The target is a carrier domain-containing protein from Caudoviricetes.

Target sequence: MLHINVVTSAVIQCLHALPTPRLNVNVAPFMAQPDTLVLDMGLDSLDWVEFAMALEDYEGIDCEVPDKLVSELVKQAEAQYLTVQQFCELLAARL

Starting binder sequence: GEEEEEEVAAEAYDEFMRLFRMLFFFVRDYEERDIVIQMFMEAFAEVLREARNREEAKRVAKREFRRIVRTLREERRRRRRREEEEEAQ

Computed backbone of the complex, before any changes:
Amino acid sequence: MLHINVVTSAVIQCLHALPTPRLNVNVAPFMAQPDTLVLDMGLDSLDWVEFAMALEDYEGIDCEVPDKLVSELVKQAEAQYLTVQQFCELLAARL
Amino acid sequence: GEEEEEEVAAEAYDEFMRLFRMLFFFVRDYEERDIVIQMFMEAFAEVLREARNREEAKRVAKREFRRIVRTLREERRRRRRREEEEEAQ
Repeated sequence: MLHINVVTSAVIQCLHALPTPRLNVNVAPFMAQPDTLVLDMGLDSLDWVEFAMALEDYEGIDCEVPDKLVSELVKQAEAQYLTVQQFCELLAARL
Repeated sequence: GEEEEEEVAAEAYDEFMRLFRMLFFFVRDYEERDIVIQMFMEAFAEVLREARNREEAKRVAKREFRRIVRTLREERRRRRRREEEEEAQ
């Protein structure tokens, strides 16, 4: 289990690293807000694949990320209207 | 030696299959999945040709996988253009 501060930093940086000039992604370096709904970020499935790959490469994530963990948590976050902060908490509990 | 080459190939296969499964968890559209399957064999062959060790196998597998993702993004862009043209008619 990783510390929540490490996971939160990883998520924010991986979101910022997305190759996204795409419409509806509000992920400037300082604009991913803890209270932003995951659904409201407007990321599509390919953005989430890129995020998952970046997360595995992130230096502070020194464990294997299960194949379907990110997809399960994204589905949950969208269905339950979870914030970015809540997403990070769920991810940290599962890593 | 032969044992080292088989270990690199096994690592390449394991890494690529992991990425492949992850992509399928996110991508549900059958046309997009067909594109991934079509590109899988070429991408995997490229990993086997290029990688000399476990770290290279992981690096090259991720590079080839990002090419697959880029192809899917281009396909989605083309489909959006077709849909916009049909709505304008």

All structures and binding changes here are computed predictions for each variant, not measurements.

## Round 1: E15Q

Is binding tighter or looser after E15Q? Tighter, by prediction. In the binder's first helix, E15 has no lasting contact, whereas Q15 hydrogen-bonds to target E64, and binder R18 gains a salt bridge to the same residue. Removing a negative charge probably eases the approach to this acidic spot. E15Q becomes the running best.

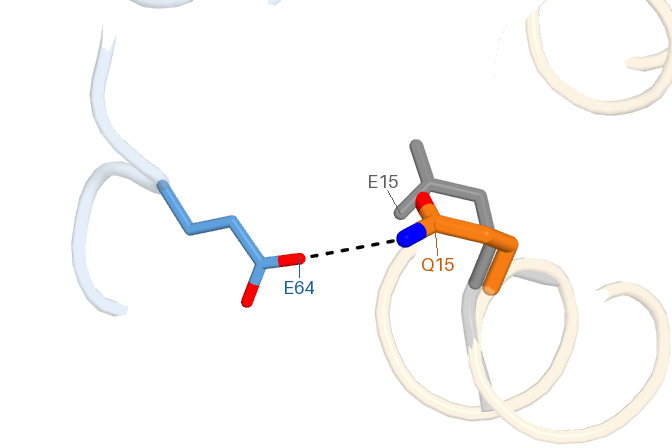
E15Q beside target E64, with the old side chain gray, the new one orange and target residues blue. The close-ups each come from a single predicted structure, whose polar contacts are dashed; the text counts only contacts that most of the models share.

## Round 2: K62M

Does K62M improve, impair or maintain binding? It likely impairs it greatly. In the binder's third helix, K62 forms salt bridges with target E56 and D57. Methionine trades these for contact with target M53, and the binder's Q15 hydrogen bond disappears. The acidic pair seems to need a positive partner, and K62 stays.

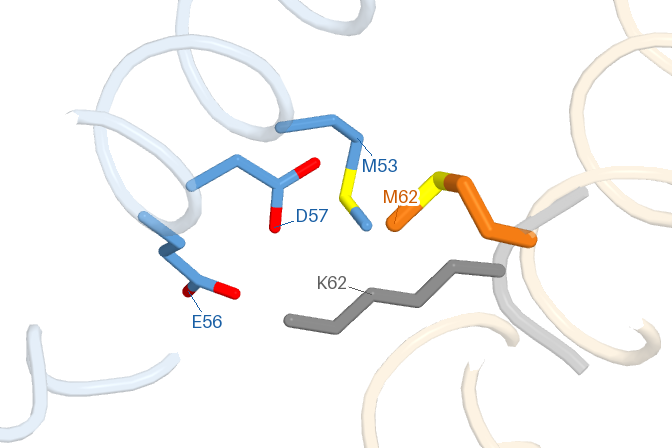
K62M with target M53, E56 and D57.

## Round 3: R73Y

Does R73Y reduce binding? No, predicted binding holds. Further along the third helix, R73 pairs with target D44 and D47 and rests against L46. Tyrosine loses the salt bridges but hydrogen-bonds to D47 and touches target P19, L46 and E50. The exchange brings no net gain and is not kept.

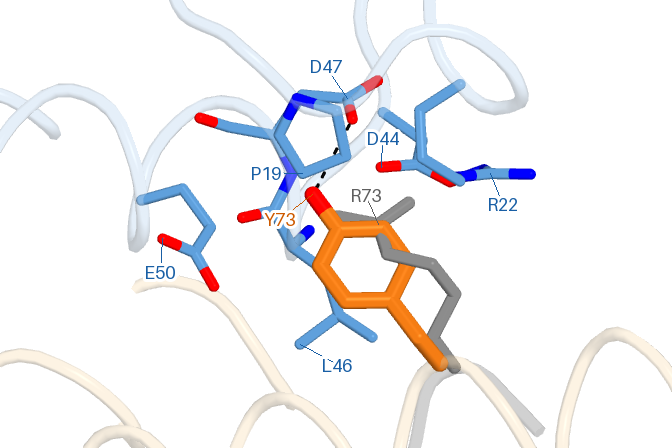
R73Y with target P19, D44, L46, D47 and E50.

## Round 4: F25H

How would binding shift if the binder took on F25H? It would probably strengthen. Both rings lie against target D67 and K68 from the first helix, so the contacts alone do not explain the gain. A polar ring may suit these charged neighbors better. The running best is now E15Q+F25H.

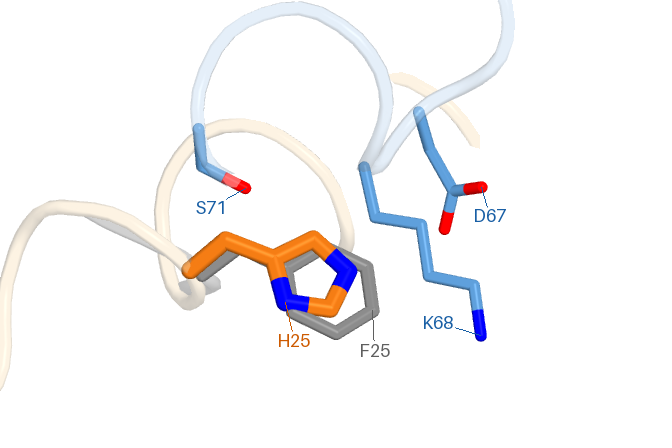
F25H with target D67, K68 and S71.

## Round 5: F65Y

What does F65Y do to binding strength? Predicted strength falls sharply. Like phenylalanine, tyrosine at this third-helix position meets target V49 and M53, but binder Q15 and R18 lose hold of target E64. The added hydroxyl may sit poorly on this nonpolar patch and shift the binder. F65 stays.

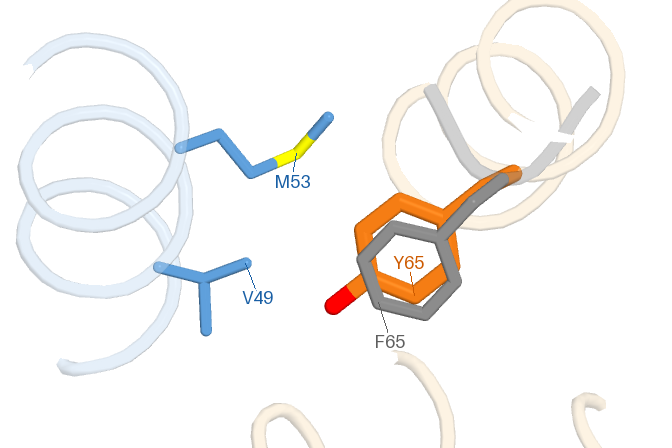
F65Y with target V49 and M53.

## Round 6: E87P

Tighter or looser binding after E87P? Neither, really, in the model. Neither residue engages the target. Proline disrupts helices, but so near the binder's C-terminus it probably disturbs little. The running best is unchanged.

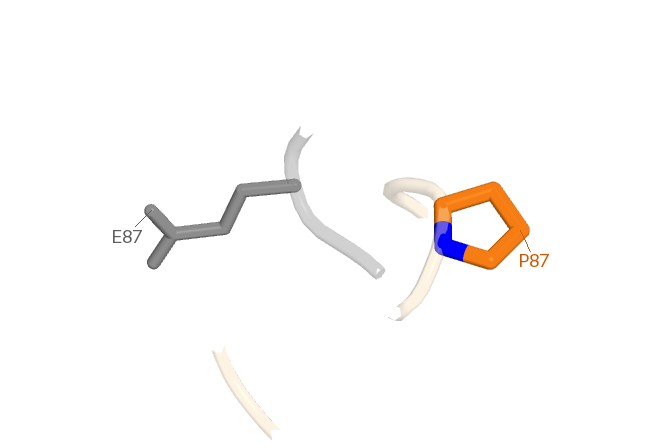
E87P, with the old binder laid onto the new pose and no target residue close enough to draw.

## Round 7: I35V

Is I35V expected to improve, impair or maintain binding? It likely maintains it. This second-helix position makes no sustained target contact with either side chain, and valine is only a little smaller. The replacement is not carried forward.

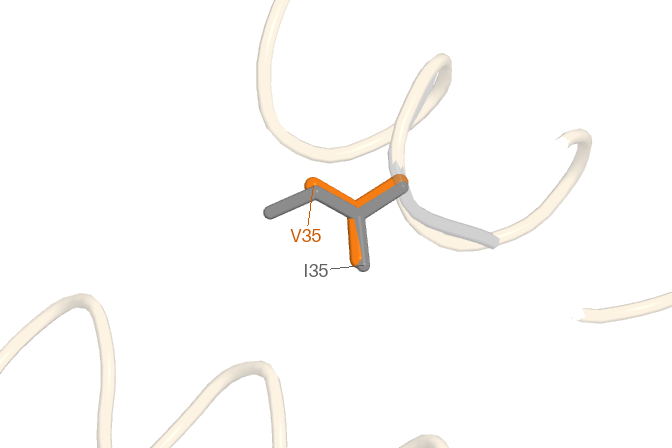
I35V, with no target residue near enough to show.

## Round 8: E83A

Does E83A weaken binding? No, it is predicted to hold. Late in the third helix, neither glutamate nor alanine engages the target, so removing this charge appears to matter little. The running best stands.

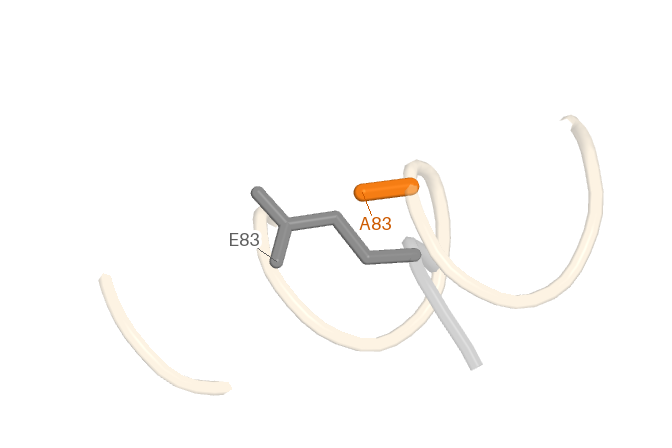
E83A, with no target residue within drawing range.

## Round 9: R73Q

How would binding respond to R73Q? It would probably not shift. In the running best, R73 bridges to target D47 and E50. Glutamine gives up those bridges and keeps contact with target L46, again suggesting that the charge is dispensable. R73 remains.

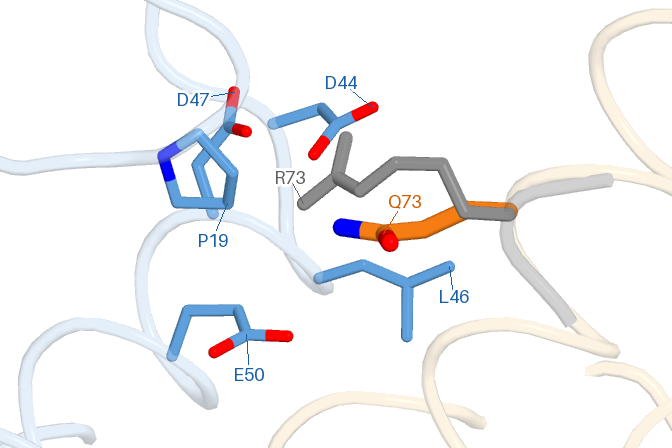
R73Q with target L46, D47 and E50.

## Round 10: R76Y

What is the impact of R76Y? Computed binding strength drops steeply. One helical turn beyond position 73, R76 forms a salt bridge with target D44, hydrogen-bonds to S45 and leans on L46. Tyrosine keeps none of this, and binder L72 also leaves L46. Arginine's reach and charge seem important here, so it stays.

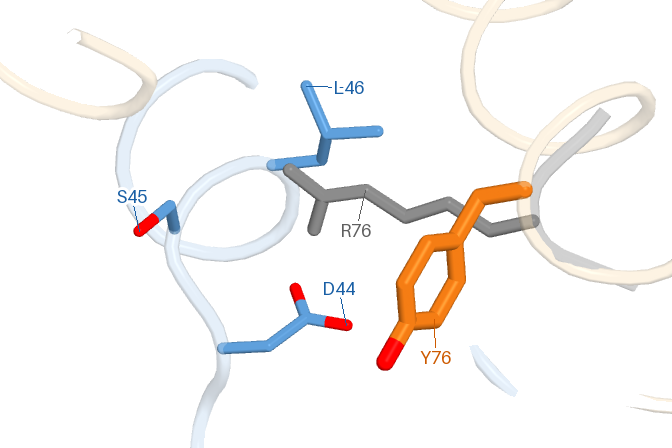
R76Y with target D44, S45 and L46.

## Round 11: M22F

Tighter or looser with M22F? Much looser, the model predicts. From the first helix, M22 reaches target V49, A52 and D67. Phenylalanine retains only D67, and the binder's Q15 hydrogen bond is lost. A rigid ring probably cannot settle where the flexible chain does. M22 is kept.

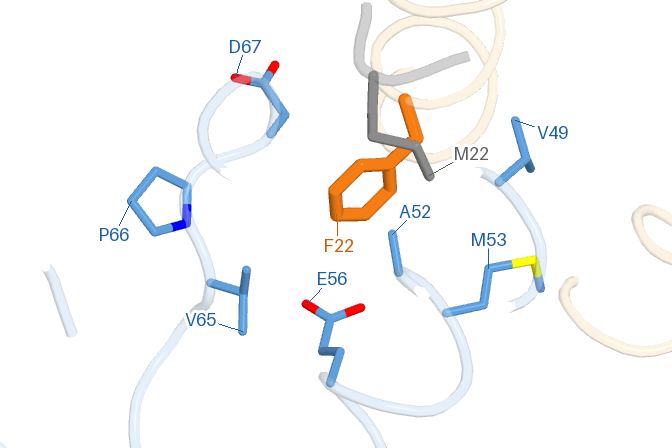
M22F with target V49, A52 and D67.

## Round 12: F65M

Would F65M improve, impair or maintain binding? It likely maintains it. Methionine loses target V49 but keeps M53, while several salt bridges rearrange elsewhere. Set beside F65Y, this suggests that nonpolar character matters more here than a ring. The running best keeps F65.

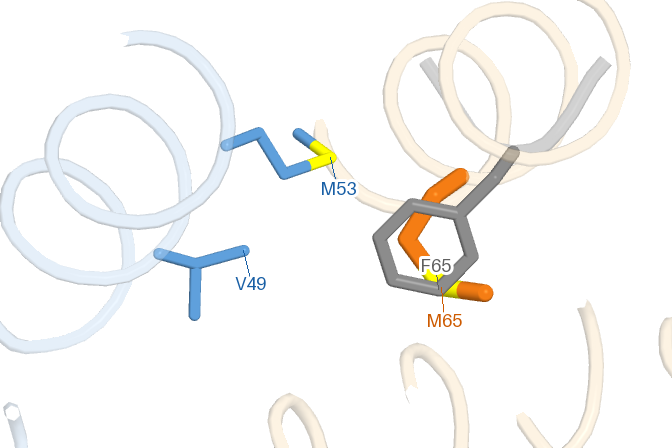
F65M with target V49 and M53.

## Round 13: R73A

Does R73A reduce binding? No, modelled binding holds. Alanine loses the salt bridges and only grazes target R22 and L46. Neighbors may compensate: binder R70 pairs with target E50, and binder V69 meets target L46 and V49. The replacement is not adopted.

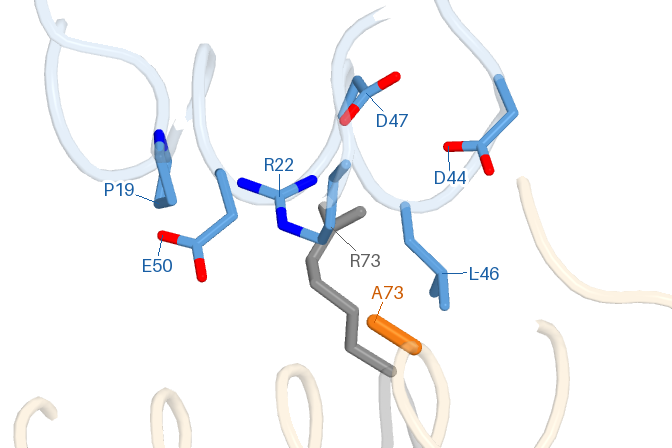
R73A with target R22, L46, D47 and E50.

## Round 14: L23Y

How would binding shift with L23Y? It would likely weaken a great deal. In the first helix, L23 touches target V49, whereas tyrosine meets L46. Binder M22 also loses V49, and binder R76 loses its bridge to target D44. The bulkier side chain may pry these contacts apart, and L23 stays.

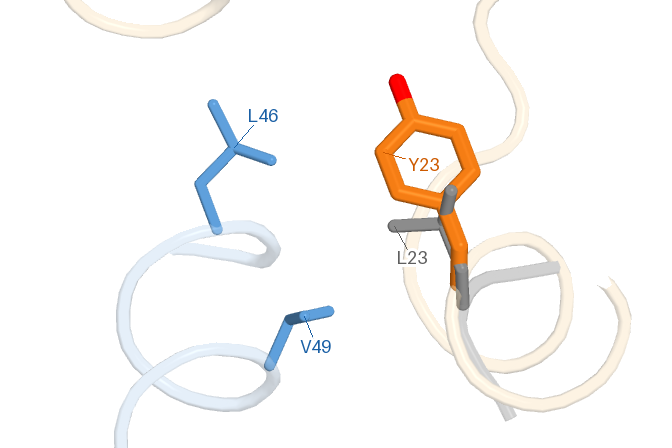
L23Y with target L46 and V49.

## Round 15: Q15H

What does Q15H do to binding strength? It is predicted to decrease greatly. Histidine loses glutamine's hydrogen bond to target E64 and only brushes target E56, which loses its bridge to binder K62. Being uncharged is apparently not enough: glutamine's reach and geometry seem to matter too. Q15 remains.

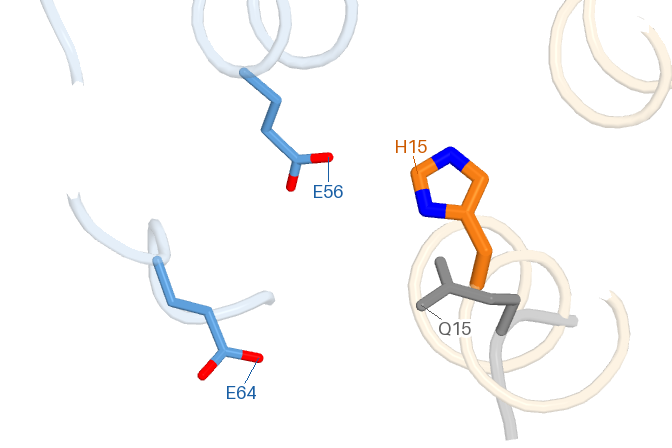
Q15H with target E56 and E64.

## Round 16: F26Y

Tighter or looser after F26Y? Far looser, by prediction. In the first helix, F26 nestles among target S45, W48, V49, V70 and S71. Tyrosine adds a hydrogen bond to the S71 backbone but loses V70, while binder M22 loses target V49 and A52. The hydroxyl may keep the ring from seating properly. F26 stays.

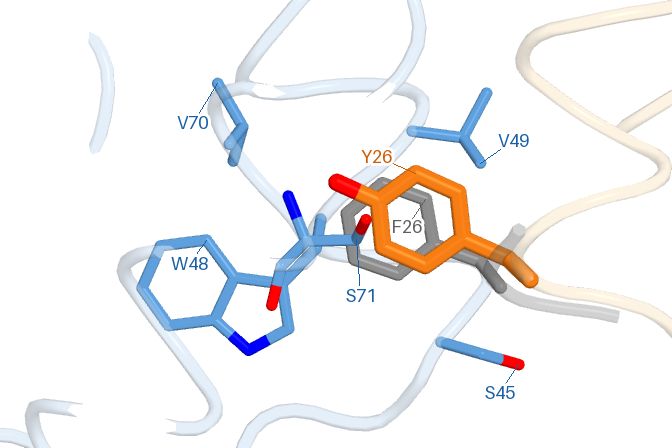
F26Y with target S45, W48, V49, V70 and S71.

## Round 17: R21Y

Does R21Y improve, impair or maintain binding? It likely impairs it. Both side chains lie against target D67 from the first helix, but only arginine forms a salt bridge. The missing charge pairing is the probable cause, and R21 is retained.

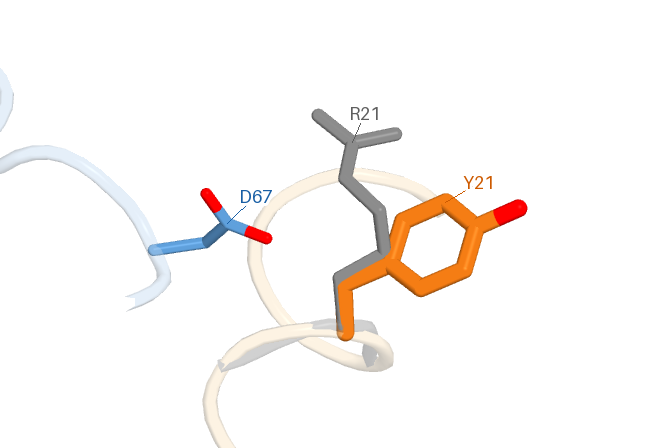
R21Y beside target D67.

## Round 18: F26M

Does F26M reduce binding? Yes, the predicted loss is large. Methionine still reaches target W48, V49, V70 and S71, and its backbone hydrogen-bonds to S45, but binder M22 again loses V49. Together with F26Y, this suggests a pocket that is particular about shape and suits phenylalanine. The running best stands.

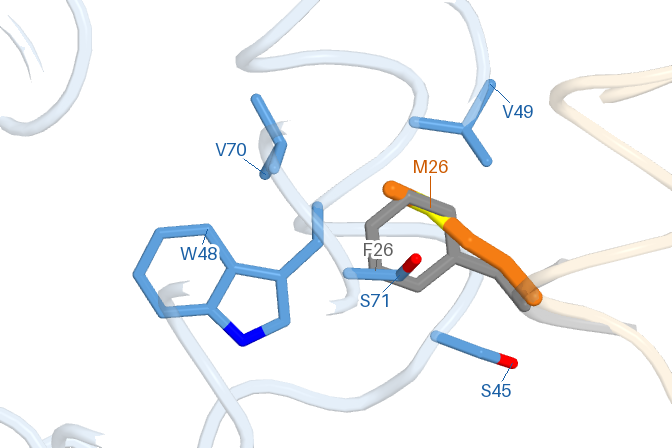
F26M with target S45, W48, V49, V70 and S71.

## Round 19: R28I

How would binding shift with R28I? It would likely weaken sharply. In the loop after the first helix, R28 sits near the similarly charged target K75. Isoleucine removes that pairing and makes no lasting contact, which does not explain the loss. The loop may change shape, since binder M22 and L23 lose target V49 and binder R76 loses target D44. R28 stays.

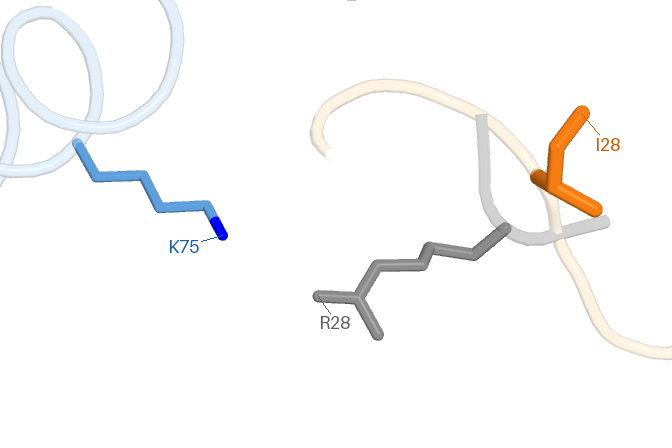
R28I near target K75.

## The best design

The best design overall is E15Q+F25H, predicted to bind far better than the starting binder, with a confidently modelled interface.

Its sequence: GEEEEEEVAAEAYDQFMRLFRMLFHFVRDYEERDIVIQMFMEAFAEVLREARNREEAKRVAKREFRRIVRTLREERRRRRRREEEEEAQ

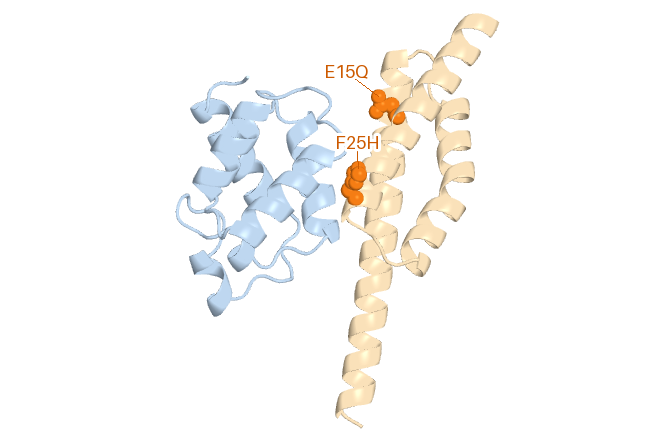
The whole final complex, with the target pale blue, the binder pale orange and the side chains that differ from the start as orange spheres.

## What this target wants

The predictions favor a closely fitted nonpolar center, supplied by the binder's first and third helices. Phenylalanine at 26 suits the pocket by target W48 and V70, flexible methionine at 22 and leucine at 23 cover target V49, and phenylalanine or methionine at 65 meets target M53.

Around that center, they favor positive charges facing the target's acids: binder R21 with D67, K62 with E56 and D57, and R76 with D44. Binder R18 also pairs with target E56 and E64, though it is not tested by replacement. Glutamine is preferred at binder position 15, facing target E64, and histidine at 25, beside target D67 and K68.

They argue against tyrosine at binder positions 23, 26 or 65, a rigid ring at 22, removing the charge at 21, 62 or 76, and isoleucine at 28. Position 73 accepts varied side chains despite its salt bridges, and the replacements at 35, 83 and 87, away from the interface, leave predicted binding about the same.